Redesigning a minibinder against immunity protein 53

The starting design was a helical minibinder of 64 residues, modelled against immunity protein 53 of a polymorphic toxin system from Streptosporangiaceae. All the structures and outcomes here were computed, and none was measured in an experiment.

Target sequence: MPVPPKQLKSLVEDEVDSHAYKHWPQLGEVTVRWRGSYGYLTGHWDDDEDDTGFPLARIEYLGSPEMWTFAIYQPSSDSYQESVLLNGRPVGTPNEALDCACTIHLAQTDDHTR

Starting binder: RSGIEFLKKDYPFAYRNLKKEVEEKGELSKEEVEKSAAIVRAYGFSEGADALLKAREELLALFN

The two are predicted to dock like this:
């Protein structure tokens, strides 16, 4: 199984946080924790310094910077369920996964530019 | 059962976001909440989708 290189991990961390700043302004920060090929996206509220965050999604590196699977976090079971992105494709970019997870978890579709 | 109580337990981010929007704007578009509920339902969260629709009405009643 491919593991994302260190430089790609850093790029993804910066890209998803910048994307969230632009598109999901109610989130103060989006962070990524890495485990093997998996990245775990966590959202943090902008007005809660003690917020450990809310799990959003898991992404899995498939060997190309633009090819990741998507699994949505399910609070009721504290688990991740593999799913398709909003465009119906099973594979996409980390920013596409973030948009999908935020749409579902924030119940919001279109009003997230700064 | 209240939509608000369901969201607080099983979709706390959605609850917090909807409550904040009502507090800031004094309204929640029915069309936009229905669109979001349809997406949530398509991902398999049918109870969550139902709760969103109920919570919209409940939140508006509390703040209006």
């Amino acid at each position: 199984m491919p593991v994302p290189p260190k430089q790609l991990k850093s790029l993804v961390e910066d890209e998803v946080d910048s994307h969230a700043y632009k598109h999901w302004p109610q989130l103060g920060e989006v962070t990524v924790r890495w485990r093997g090929s998996y990245g775990y996206l966590t959202g943090h509220w902008d007005d809660d310094e003690d917020d450990t965050g809310f799990p959003l999604a898991r992404i899995e590196y498939l060997g190309s910077p633009e090819m990741w699977t998507f699994a949505i976090y399910q609070p009721s079971s504290d688990s991740y369920q593999e799913s398709v992105l909003l465009n119906g494709r099973p594979v996409g970019t980390p920013n596409e996964a973030l948009d999908c997870a935020c749409t579902i978890h924030l119940a919001q579709t279109d009003d997230h530019t700064r | 059962r209240s939509g608000i109580e369901f969201l607080k337990k099983d979709y706390p981010f959605a609850y917090r976001n909807l409550k904040k929007e009502v507090e800031e704007k004094g309204e929640l578009s029915k069309e936009e909440v229905e669109k979001s509920a349809a997406i949530v339902r398509a991902y398999g969260f049918s109870e969550g989708a139902d709760a969103l629709l109920k919570a919209r009405e409940e939140l508006l009643a509390l703040f209006n």

On the binder's helix 2, F13 lay against target F54 and H105, and A14 shared a backbone hydrogen bond with H105. Binder N17 hydrogen-bonded to target Q26, Q108 and the backbone of L106, while binder R16 and K20 formed salt bridges with the target's acidic stretch from D46 to D48.

On helix 3, binder K35, S36 and I39 met target T109, A107 and T103, respectively. Binder Y43 rested against target S83, V84, C100 and I104 and hydrogen-bonded to the backbone from V84 to L86. Further along, binder F45 touched target I72, Q74 and I104, and binder L52 reached target A107 from helix 4. This design was the first incumbent, the one each mutant had to beat until another replaced it.

1. E23K with S36F was predicted to weaken binding greatly. Binder S36 had sat against target A107 and hydrogen-bonded to its backbone, whereas E23 had no stable contact. The mutant could not be placed reliably on the target. A phenyl ring may be too large for the serine's spot, although the charge reversal at 23 could also have contributed.

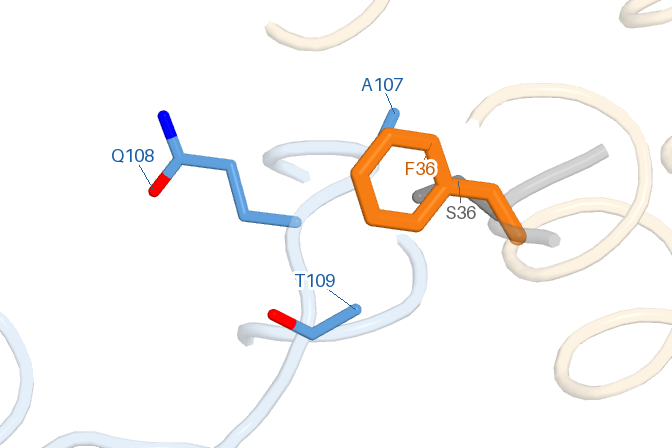
S36F beside target A107, Q108 and T109, with the old side chain in gray, the new one in orange and target residues in blue. Only one of the repeated predictions is pictured each time, with dashes for its possible hydrogen bonds; the text goes by what most predictions agree on, which may be fewer bonds.

2. R16K, E32D and Y43F together came out behind in the prediction. The mutations altered the arginine that met target W45, D47 and D48, shortened an acid with no lasting contact, and removed the tyrosine's hydroxyl. Each was chemically conservative, and without a dependable model of the new complex, none could be singled out.

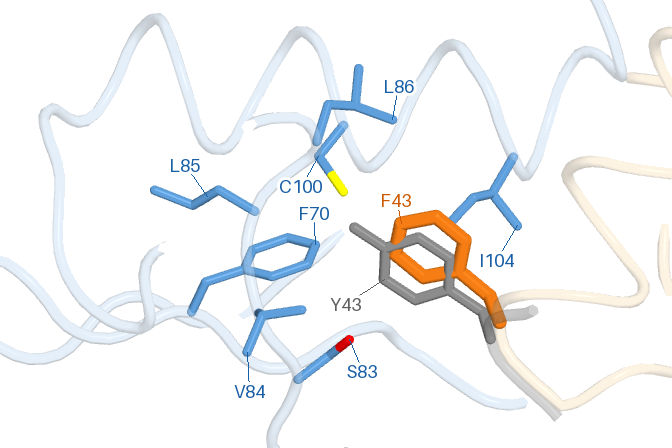
Y43F among target S83, V84, L85, L86, C100 and I104.

3. The mutant carrying F13E and Y43L was predicted to bind far more weakly. It lost two aromatic rings, one against target F54 and H105 and the other against C100 and I104, and its position became uncertain. Burying a carboxylate is usually costly, and leucine fills less space than tyrosine, so either mutation could have hurt.

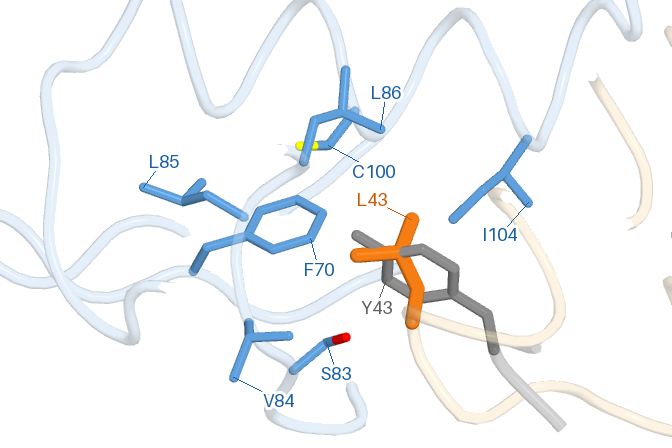
Y43L with target S83 through L86, C100 and I104.

4. A14H, on its own, fell far behind the incumbent in the prediction. The alanine's backbone had been hydrogen-bonded directly to that of target H105, which brings the two chains very close. No convincing bound arrangement emerged for the histidine, suggesting that its ring had too little room.

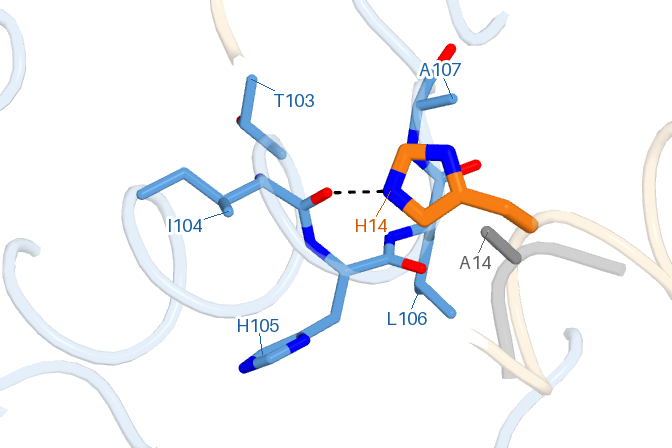
A14H next to target T103 through A107.

5. A14L was predicted to weaken binding sharply. Again the binder had no well-defined placement against target H105. With a nonpolar replacement faring as poorly as a polar one, the likeliest explanation was size at position 14.

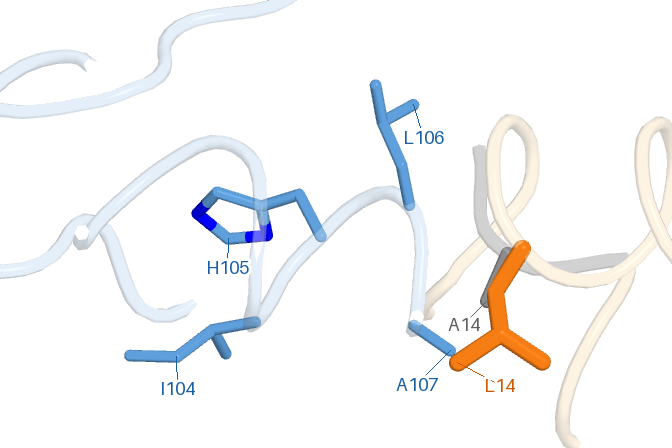
A14L next to target I104, H105, L106 and A107.

6. Pairing E21F with I39T gave weaker predicted binding. Binder I39 had leaned on target T103, while E21 had no regular partner. The mutant changed that contact and put an aromatic ring at a position outside the interface, but the model was too uncertain to show which mattered.

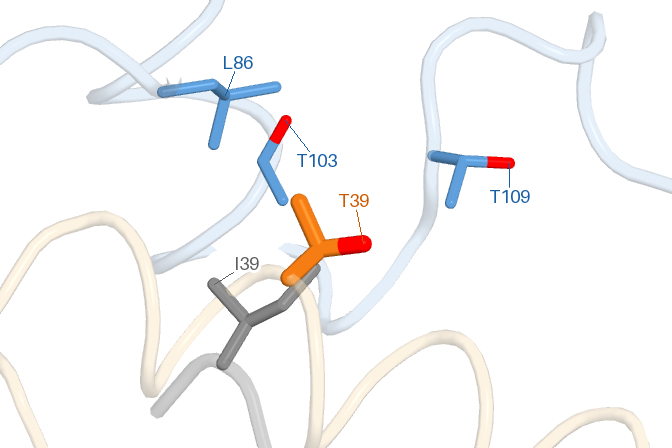
I39T near target L86, T103 and T109.

7. V40I and A61K came out ahead in the prediction, and both were carried forward. Binder V40 had only grazed target I104, whereas isoleucine, one carbon larger, packed against I104 and A107. Position 61 stayed clear of the target, so better filling at 40 was the likelier cause, though it was not tested alone. Elsewhere, binder D10, P12 and F13 gained contacts with target P75, W45 and L27, respectively, while binder R16 lost its salt bridge to target D48.

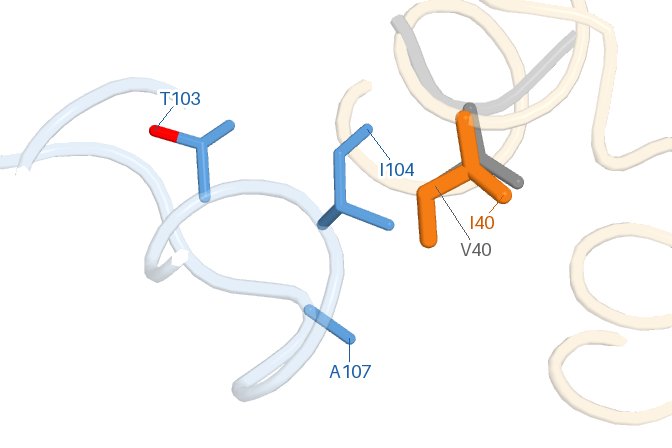
V40I with target T103, I104 and A107.

8. The combination of D10N, I39E and E47Q was predicted to bind much more weakly than the new incumbent. Binder D10 had touched target P75, I39 had met target T103, and E47 had just brushed target S76. Two negative charges were removed and another was introduced, and no trustworthy complex was available to separate their effects.

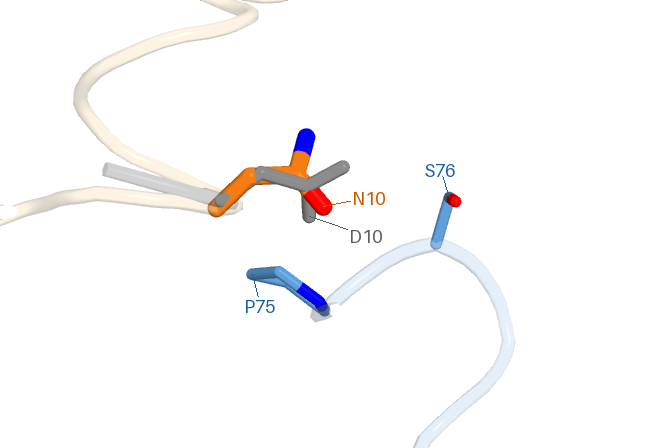
D10N near target P75 and S76, with the mutant laid onto the earlier design's pose.

9. With F13I and E47Q, predicted binding weakened greatly. In the incumbent, binder F13 was nestled among target residues including L27, W45, F54, L56 and L106, while E47 only skimmed target S76. The mutant had no reliable placement. Loss of the ring was the stronger suspect, since branched isoleucine cannot offer the same flat face to aromatic neighbours.

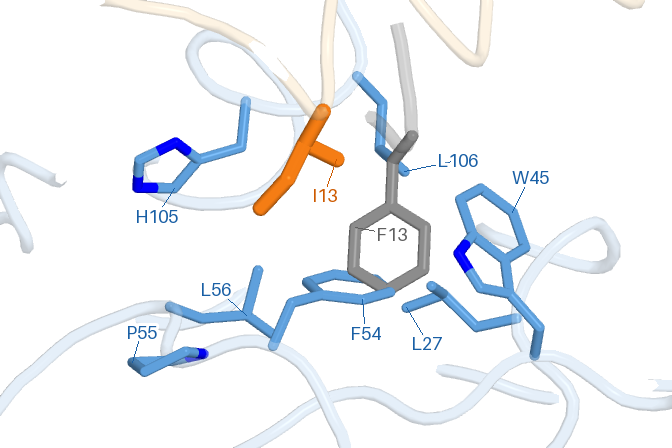
F13I among target L27, W45, F54, L56, H105 and L106.

10. D10V alone came out far behind in the prediction. The aspartate had lain against target P75, near S76, and the valine mutant could not be positioned with confidence. This edge of the interface may prefer a polar group, or valine may sit poorly in the binder's first helix. The proline contact alone did not explain so large a loss.

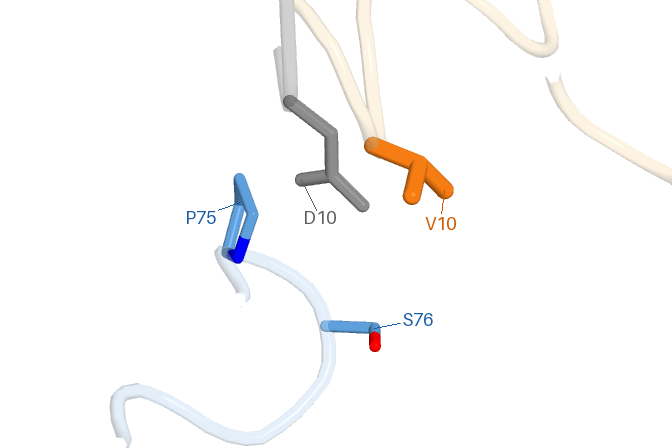
D10V beside target P75 and S76.

11. G48E was predicted to strengthen binding and became part of the incumbent. Glycine had made no stable contact, but the glutamate reached from helix 4 to pack against target I104. Its methylene groups can cover nonpolar surface, and glutamate also favors a helix more than glycine does, so either property may have helped. The gain came even as binder S36 and I39 loosened their packing on target A107 and T103.

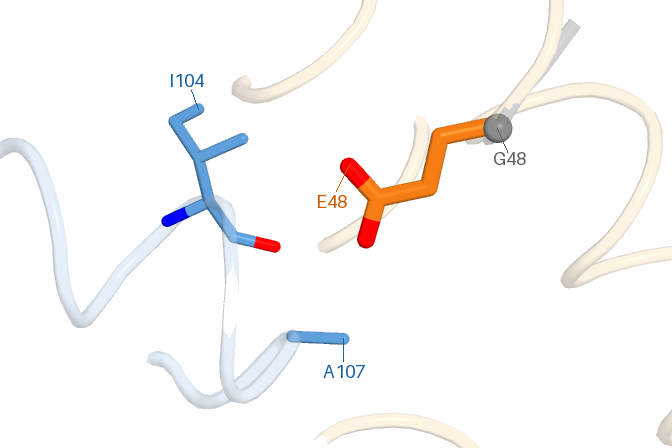
G48E with target I104 and A107.

12. A mutant with S2T, S36A and I39D was predicted to bind more tightly, and all three mutations were kept. Positions 36 and 39 had by then been only lightly engaged. Now A36 rested on target Q108 and D39 on target L86, while position 2 remained off the interface. Binder D10 also gained a hydrogen bond to target S76, and binder Y11 bonded to target Q74 and packed on I104, though both lost contact with target P75. The benefit may have come from a small resettling of the whole binder.

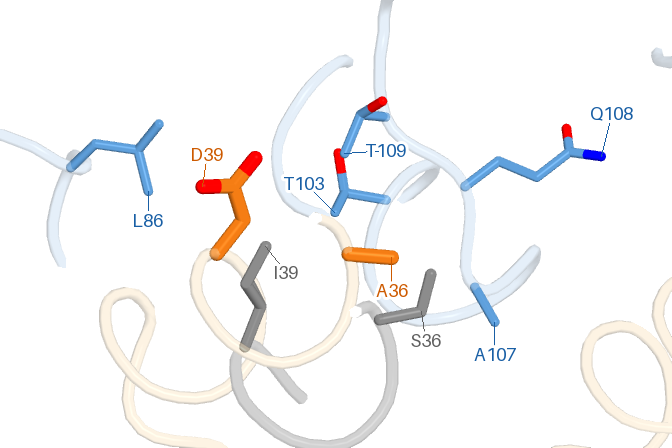
S36A and I39D with target L86, T103, A107, Q108 and T109.

13. E21L plus Y43F finished behind the incumbent in the prediction. The phenylalanine kept the tyrosine's backbone hydrogen bond to target S83 and its packing on L85, L86, C100, T103 and I104. Binder position 21 had no consistent contact before or after, so the contacts did not explain the decline.

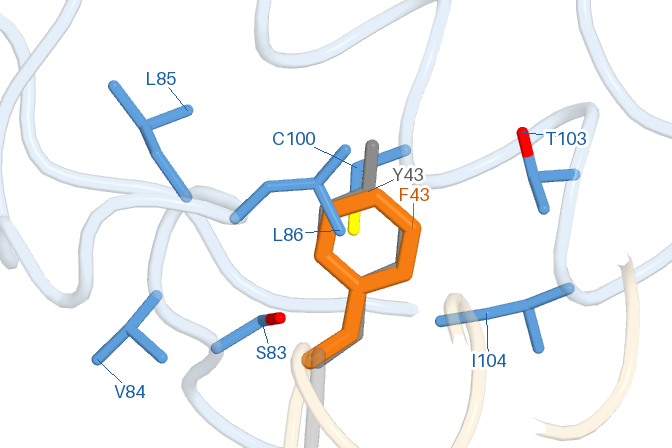
Y43F among target S83 through L86, C100, T103 and I104.

14. Introducing Y11D, F13Y and A14M was predicted to weaken binding severely. The mutant gave up the tyrosine that met target Q74 and I104, added a hydroxyl to the ring against target W45 and F54, and enlarged the alanine beside target H105. No clear binding mode remained. Crowding at 14 would fit the histidine and leucine results, but all three mutations could have contributed.

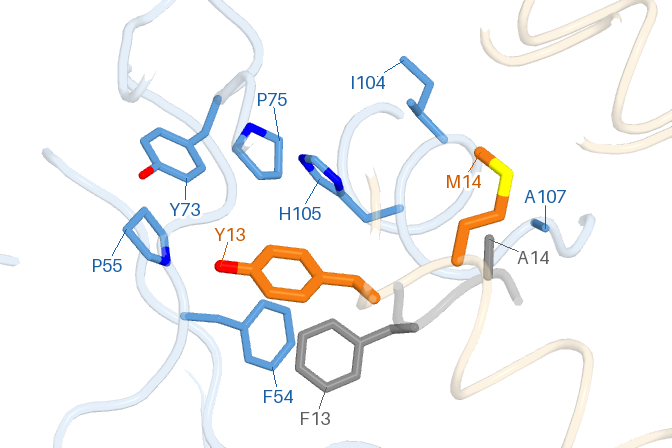
F13Y and A14M with target F54, P75, I104, H105 and A107.

15. D39W with E48F came out far behind in the prediction. The tryptophan touched target T103 as well as L86, and the phenylalanine still reached target I104. Meanwhile, binder D10 and Y11 lost their hydrogen bonds to target S76 and Q74, and Y11 left target I104 for P75. The large rings may have nudged the binder into a poorer fit despite adding hydrophobic surface.

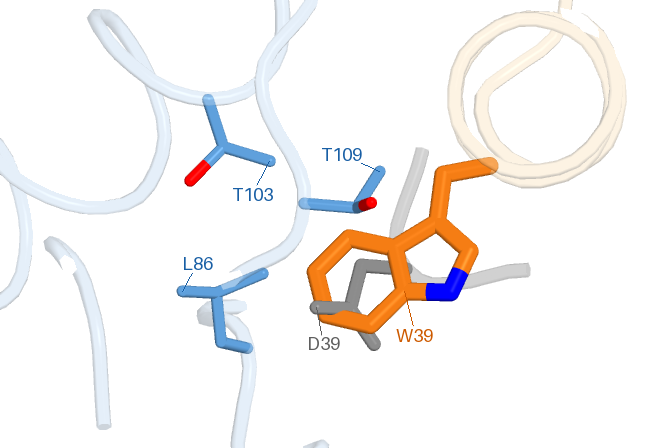
D39W beside target L86, T103 and T109.

16. Y11Q and R16G produced a mutant predicted to bind far more weakly. Binder Y11 had engaged target Q74 and I104, and binder R16 had lain against target W45. The new complex was too uncertain to read. Glutamine lacks the ring, and glycine both removes a side chain and tends to destabilize a helix, making each a plausible cause.

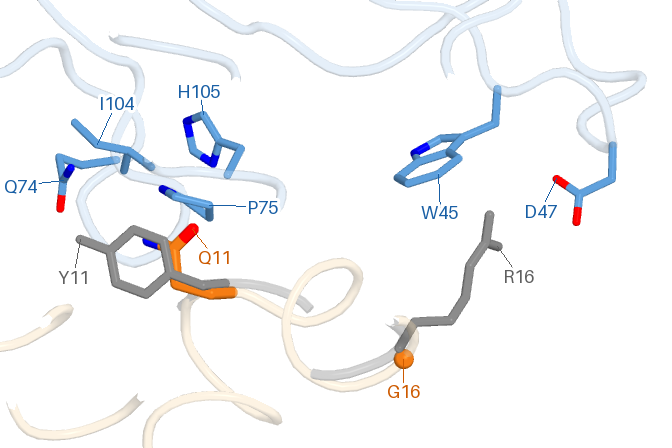
Y11Q and R16G near target W45, D47, Q74 and I104, with the mutant laid onto the earlier design's pose.

17. The prediction put Y43L with E48R far behind the incumbent. Both original residues had touched target I104, and the tyrosine had also covered target L85, L86, C100 and T103. As with the earlier Y43L mutant, no dependable placement emerged. Leucine may be too small for that patch, though the charge reversal at 48 clouded the comparison.

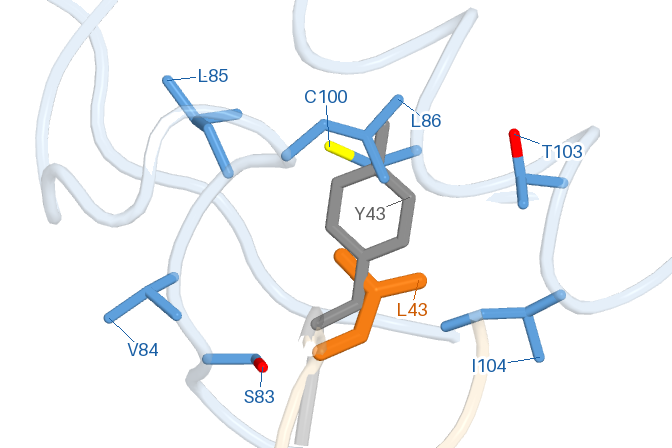
Y43L among target S83 through L86, C100, T103 and I104.

18. L28D and Y43F together were predicted to strengthen binding, and both were retained. Binder F43 preserved the tyrosine's contacts, and position 28 made no lasting contact in either form. Binder D10 and Y11 traded their hydrogen bonds for packing around target P75, and binder E48 left target I104. These shifts did not readily explain the gain. Since Y43F had also appeared in two losing mutants, its companion mutations or the surrounding sequence probably made the difference.

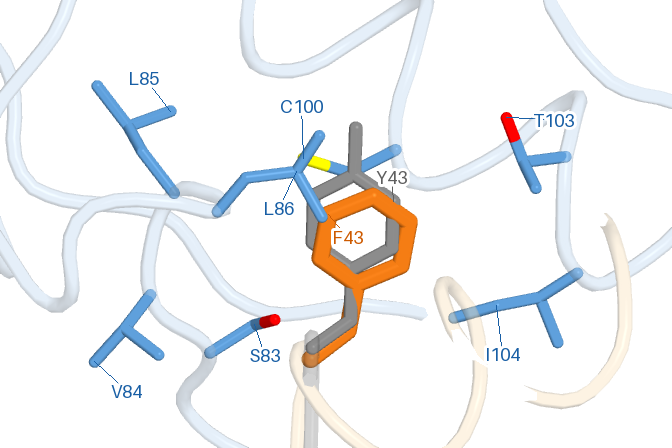
Y43F with target S83, V84, L85, L86, C100, T103 and I104.

19. K35A combined with F43K was predicted to weaken binding greatly. Alanine at 35 no longer reached target T109. Lysine at 43 still touched target L86, C100 and T103, but lost L85, I104 and the hydrogen bond to S83. New contacts from binder K9 and D10 to target S76 did not compensate. A charge in the largely nonpolar patch was probably costly, though the two mutations were not separated.

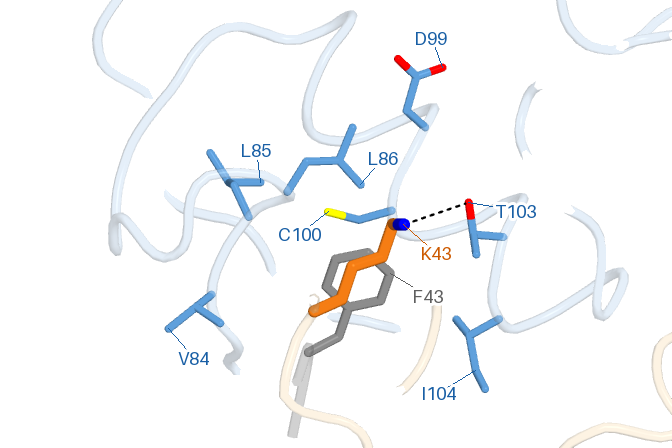
F43K among target L85, L86, D99, C100, T103 and I104.

The best design overall was mutant 18, which was predicted to bind far more tightly than the start and had a confidently modelled interface. It carried S2T, L28D, S36A, I39D, V40I, Y43F, G48E and A61K.

Final binder: RTGIEFLKKDYPFAYRNLKKEVEEKGEDSKEEVEKAAADIRAFGFSEEADALLKAREELLKLFN

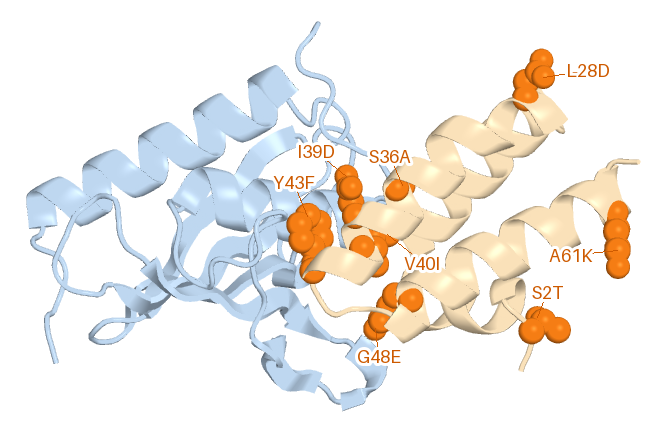
The final complex, with the target in pale blue, the binder in pale orange and side chains that differ from the start as orange spheres.

Against this target, the predictions favored aromatic rings at binder position 13, facing target W45 and F54, and at 43, covering target L85, L86, C100, T103 and I104. Phenylalanine suited the first, and either phenylalanine or tyrosine served at the second. Binder Y11, I40 and F45 completed the packing around target I104, and binder N17 kept its hydrogen bonds to target Q26 and L106, although positions 17 and 45 were never varied.

Beside the target stretch from H105 to Q108, the predictions favored small residues: alanine at binder position 14 and alanine or serine at 36. They also preferred aspartate to valine at 10 and glutamate to glycine at 48, and they accepted aspartate at 39. The clearest thing to avoid was bulk at 14. On the less direct evidence of combined mutations, the predictions also argued against large rings at 36, 39 and 48, and against exchanging the rings at 11, 13 or 43 for smaller or charged side chains.